# Side-chain recognition between a nanobody and a toxin-antitoxin protein

The target is the cytotoxic translational repressor of a *Taylorella asinigenitalis* toxin-antitoxin stability system, possibly one domain of it.

Target sequence: MYTIYETDIFISKVDKLLSTEERLKLCSYLSLNPYIGDVIPASGGCRKFRWEINNTGKRAGLRVIYKINLMHGEIYLLYIYRKSEISNLKSKFIEGLVRRNNESQ

Starting nanobody (VHH) sequence: QVQLQESGGGLVQAGGSLRLSCAASGTIVSTNASGWYRQAPGKEREFVATINSGGSTYYADSVKGRFTISRDNAKNTVYLQMNSLKPEDTAVYYCAVLDFSRGAKFYWGQGTQVTVSS

Structure prediction before any mutation:
């Protein structure tokens, strides 16, 4: 059973995007579907998936970046953003997210 | 370490009632988002109910009017009162917590079996 950890960067972004109920739903979904995201090439095993919310009559197309730590049954939520704001994340940015998370450990 | 332990499951006849408990340690449920989920054999785990830190509650359509989520801050426990039970409510029930005390961590409980006989 996967424990989900939100990183500090993820928290700073998600606080502006989702209510606490919506965060619980996101975490529960990912915990049950750990391999739902596509592997991001050259990212050290990070994955990306789509998340949509419809809590105000609007559909918000979000993207979630995460990494699985198989040794401990853990998932790290690394970043979340609106697709409308960012079309593609650069590998160097994603590497920075992973490095920052490893240093926080 | 956060630990969640469900109890109160069992066998009950249709139309009956059960109250599930989720006792938490290593966190304070009054400051978290907590919820109940269920998984019937061969089906995906599905949302049942949530209670936010402010006390707001939300329910799946299939349980509205029959199930009530609540919490007892003194006992650090989240409850699910299940009334008017139907055979389709048969499942393993899991509590879940998004714990904000250390960078927002999500945990599942171990689950408790509820079986509703016709």

The target site combines an N-terminal strand (T3 to E6), nearby I11, and a helical face running from T20 to L32. The binder's CDR3 loop lies along the strand and reaches the helix, which also meets CDR1, CDR2 and the framework. Residues are numbered sequentially along each chain, not by an antibody convention.

All structures and binding effects here, however plausible, are computed rather than measured. Each step is compared with the parent sequence, the best design up to that point, and every change is in the binder.

## 1. L98Q and F106M

Consider L98Q with F106M. Predicted affinity falls far below that of the parent sequence.

In CDR3, L98 rests against target R23 and L24, while F106 lies among target I4, L24, C27, S28 and S31 and forms a backbone hydrogen bond with I4. The variant has no reliable pose. A polar amide and the loss of a ring could each disrupt this largely nonpolar patch.

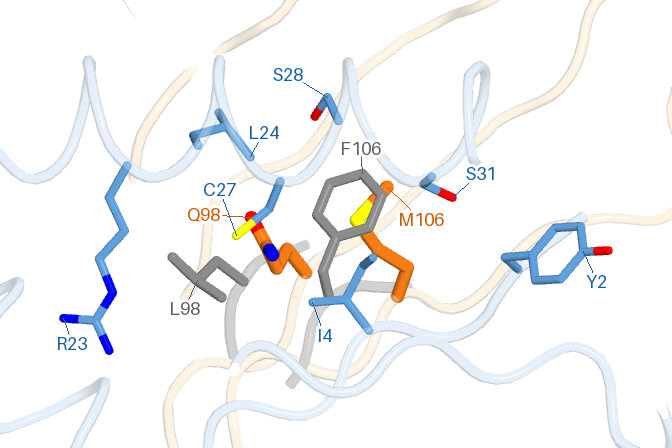
L98Q and F106M near target I4, R23, L24 and C27, with old side chains gray, new ones orange and target residues blue. In every panel, a dashed line is a polar contact in that particular model; the description keeps to bonds found in a majority of the models.

## 2. Y58W and F100Y

Y58W with F100Y likely gives a much poorer binder than the parent sequence.

Y58 in CDR2 touches target E21, and F100 in CDR3 touches target T20. Both changes keep an aromatic ring while adding bulk or a hydroxyl, yet no dependable complex emerges. Their separate effects are unknown.

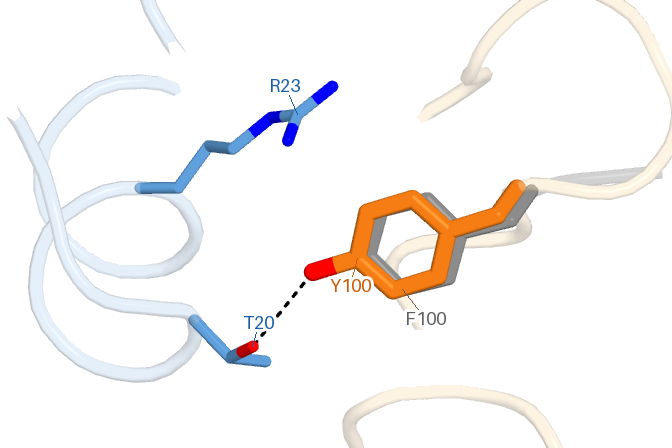
F100Y beside target T20 and R23.

## 3. G35R and F106L

The pair G35R and F106L is predicted to be strongly unfavorable for binding.

G35 in CDR1 only grazes target L24, and arginine may not fit where there was no side chain. Leucine keeps position 106 hydrophobic but gives up its flat ring. With the variant's placement uncertain, either explanation remains possible.

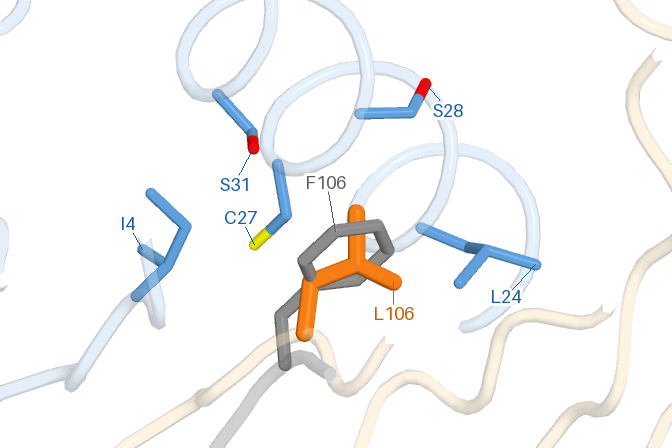
F106L laid onto the earlier design's pose, near target I4, L24, C27, S28 and S31.

## 4. Y58I and L98F

Consider Y58I with L98F. Modelled affinity is sharply lowered.

One change removes the ring beside target E21, and the other introduces a ring beside target R23 and L24. Both new residues are hydrophobic, so shape may be at issue, but no trustworthy pose is available to show it.

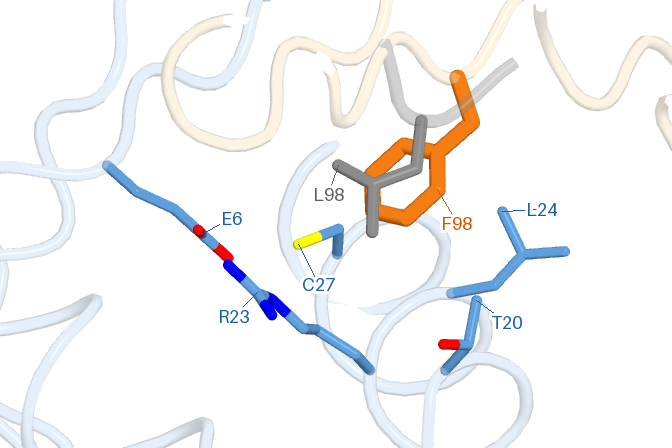
L98F near target E6, R23, L24 and C27.

## 5. L98S

With L98S alone, the binder is likely far poorer than the parent sequence.

No convincing binding mode remains. Leucine can cover target L24 and the hydrocarbon stem of R23, whereas serine is probably too short and polar to do so.

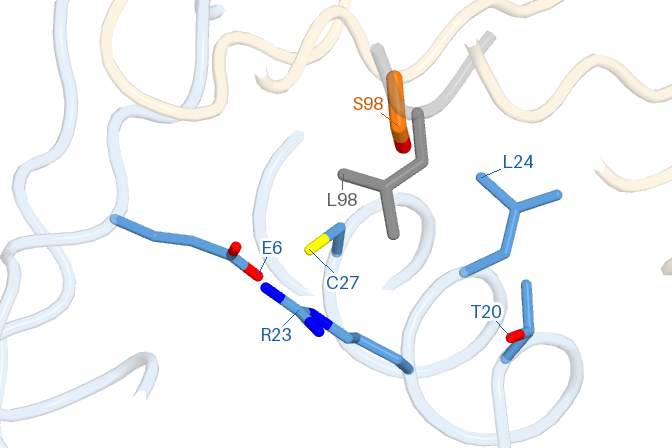
L98S near target T20, R23, L24 and C27.

## 6. G103T

G103T is computed to be highly unfavorable for binding.

G103 in CDR3 only brushes target E6 and I11, yet the variant cannot be placed with confidence. Such light contacts do not explain the loss. The loop may need glycine's small size or backbone freedom.

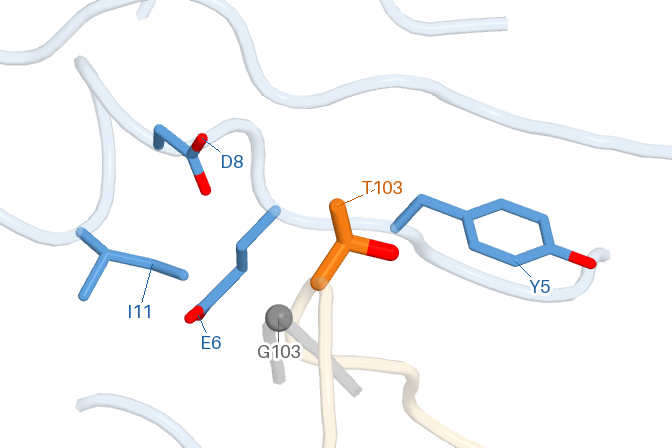
G103T near target Y5, E6, D8 and I11.

## 7. Y58F and A104P

Consider Y58F with A104P. Predicted affinity is lowered relative to the parent sequence.

F58 still touches target E21. In CDR3, P104 retains alanine's contacts with target E6 and I11, including the backbone hydrogen bond to E6. Elsewhere, framework Y37 loses its hydrogen bond to target S28. A stiffer loop or the missing hydroxyl at 58 might shift the fit, but neither change is isolated.

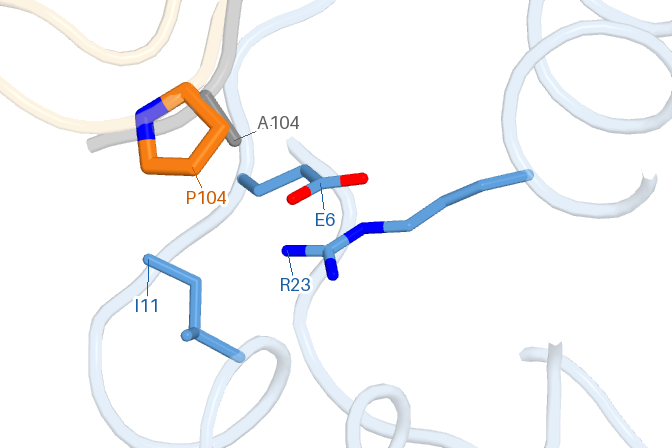
A104P beside target E6, I11 and R23.

## 8. A104V

A104V likely makes a better binder than the parent sequence.

Valine keeps the backbone hydrogen bond to target E6 and touches E6 and I11, just as alanine does. Since the partners are unchanged, the gain plausibly comes from fuller nonpolar packing on a backbone less restricted than proline's. A104V joins the parent sequence.

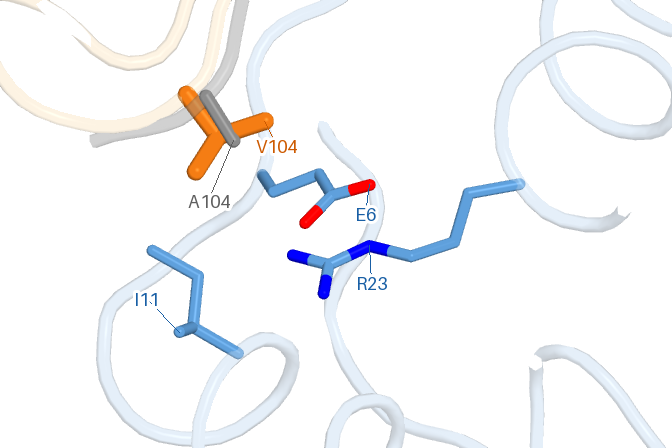
A104V beside target E6, I11 and R23.

## 9. T50K

T50K is predicted to be very unfavorable for binding.

T50 in CDR2 sits against target L24, and with lysine there is no credible pose. Although the helix carries glutamates nearby, a long, charged side chain probably suits this leucine contact less well than compact threonine.

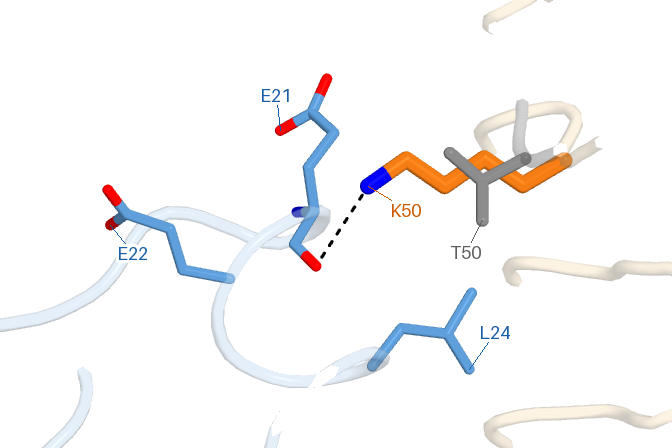
T50K near target E21, E22 and L24.

## 10. F106M

Consider F106M by itself. Computed affinity drops steeply.

The contacts spanning target I4 and the helix give way to an uncertain pose, so this change from step 1 is damaging even without L98Q. Flexible methionine presumably cannot fill the space between strand and helix as a rigid ring does.

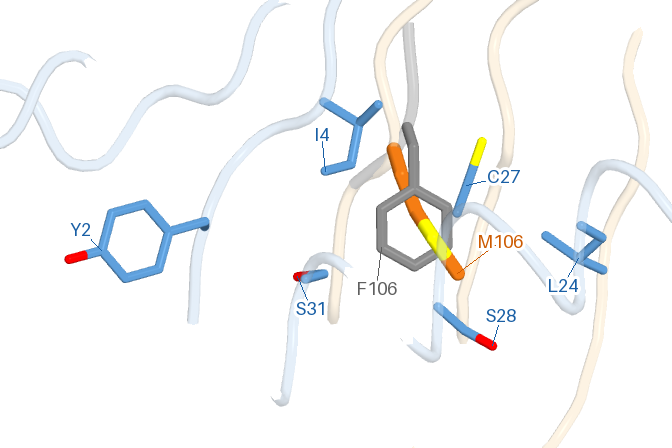
F106M among target I4, L24, C27, S28 and S31.

## 11. V104N and K105F

V104N with K105F likely yields a far poorer binder than the parent sequence.

N104 keeps valine's contacts and adds another hydrogen bond to target E6. Its CDR3 neighbor F105 lies against target Y5, as lysine does. The contacts alone do not account for the decline. Stripping water from an amide beside target I11 may be costly, or losing lysine may matter.

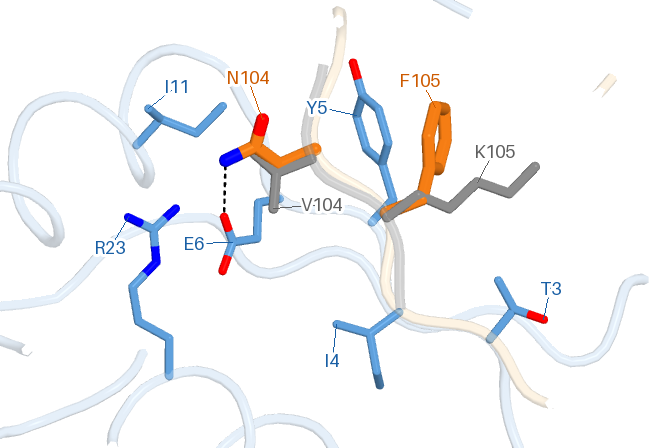
V104N and K105F near target Y5, E6 and I11.

## 12. G35R and S53T

G35R with S53T is modelled as strongly unfavorable for binding.

G35 lies at the edge of target L24, and S53 in CDR2 skims target T20. The variant has no well-defined pose. Arginine is the more drastic change and also features in step 3, which suggests crowding, though it is never tested alone.

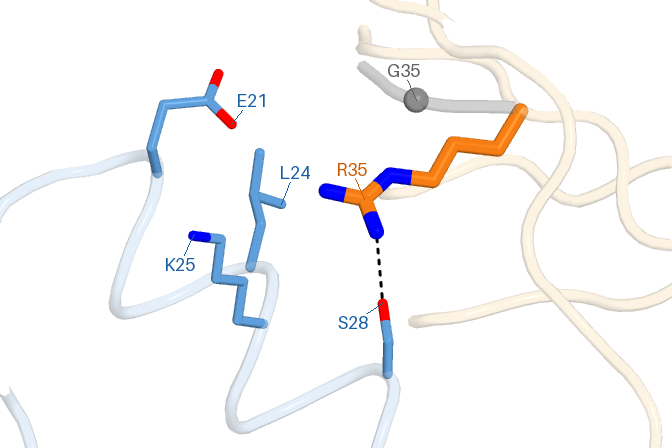
G35R near target E21, L24, K25 and S28.

## 13. S53E and Y107I

Consider S53E with Y107I. Predicted affinity is raised above that of the parent sequence.

Where serine scarcely reaches target T20, the longer glutamate lies against it and forms a hydrogen bond, a natural pairing of carboxylate and threonine. Neighboring binder N52 gains a hydrogen bond to target E21. In CDR3, I107 keeps only a faint version of tyrosine's contact with target T3. The new polar bonds could explain the gain, but credit belongs to the pair, and both changes are carried forward.

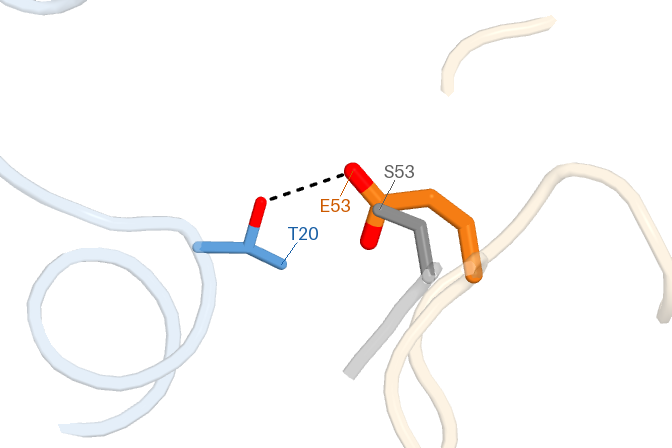
S53E beside target T20.

## 14. L98F

L98F alone likely gives a much poorer binder than the parent sequence.

The ring retains target R23 and L24 and also reaches E6 and C27, but its neighbors rearrange. Binder V104 loses both its packing and its backbone bond with E6 and meets target Y5 instead. Binder K105 now touches E6 and bonds to the backbone of target I4, while the bond from binder N52 to target E21 disappears. The larger side chain appears to push CDR3 out of alignment with the strand.

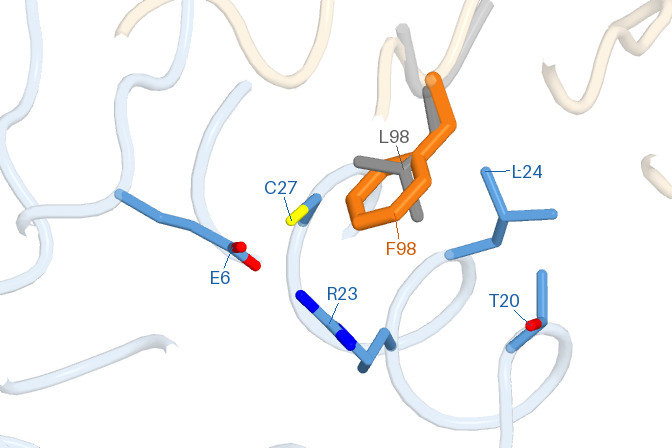
L98F near target E6, R23, L24 and C27.

## 15. F100D

F100D is expected to be highly unfavorable for binding.

Phenylalanine covers target T20, whereas aspartate makes no lasting contact with the target. A short, charged side chain probably cannot replace that nonpolar surface, even with target R23 nearby.

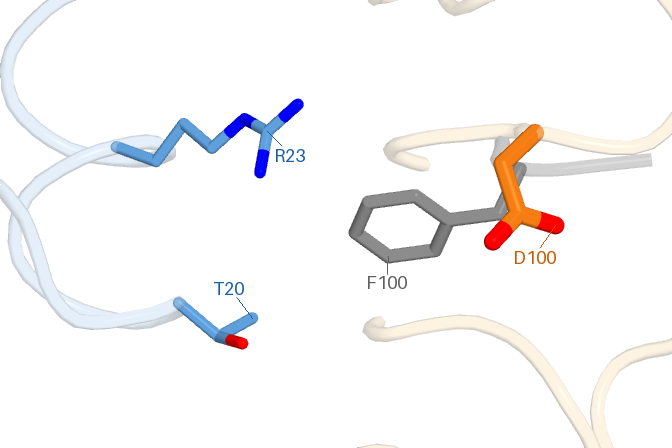
F100D near target T20 and R23.

## 16. A33I

Consider A33I. Predicted affinity is neither appreciably raised nor lowered.

In the parent sequence, A33 in CDR1 touches target L24. Isoleucine extends to T20 and E21 as well, but binder Y58 loses its contact with E21. The gain and loss may cancel, and alanine is retained.

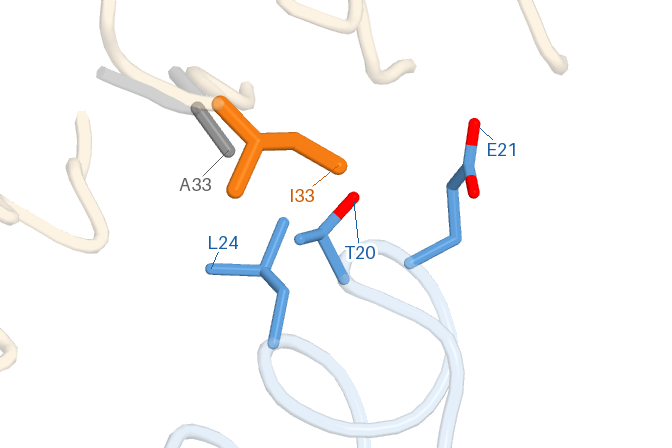
A33I beside target T20, E21 and L24.

## The resulting design

The best design carries S53E, A104V and Y107I. It is predicted to bind far better than the starting nanobody, with a confidently modelled interface.

Final sequence: QVQLQESGGGLVQAGGSLRLSCAASGTIVSTNASGWYRQAPGKEREFVATINEGGSTYYADSVKGRFTISRDNAKNTVYLQMNSLKPEDTAVYYCAVLDFSRGVKFIWGQGTQVTVSS

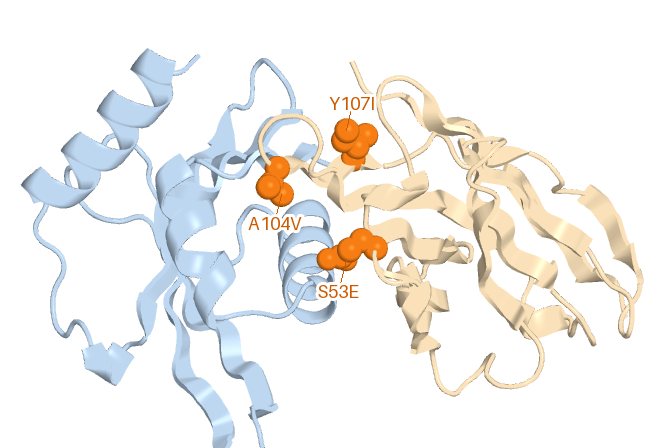
The whole final complex, with the target pale blue, the binder pale orange and side chains that differ from the start as orange spheres.

## What the target wants

The predictions favor a closely fitted nonpolar center around target L24. Binder F106 supplies a ring between strand and helix, L98 a medium-sized aliphatic side chain, and T50 a compact neighbor. F100 covers target T20, while framework Y37, R45 and W108 meet the helix's far end at S28, S31 and L32.

Along the target strand, they favor backbone hydrogen bonds from binder 104 to E6 and from 106 to I4, with glycine at 103 and valine at 104 against target I11. Polar partners suit the start of the helix, where binder E53 and N52 bond to target T20 and E21, although E53 is tested only alongside I107. Position 33 accepts alanine or isoleucine.

The changes to avoid, by these predictions, are serine or phenylalanine at 98, methionine at 106, lysine at 50, aspartate at 100, threonine at 103 and probably arginine at 35. Extra contacts offer little when they displace the ones that align the two proteins.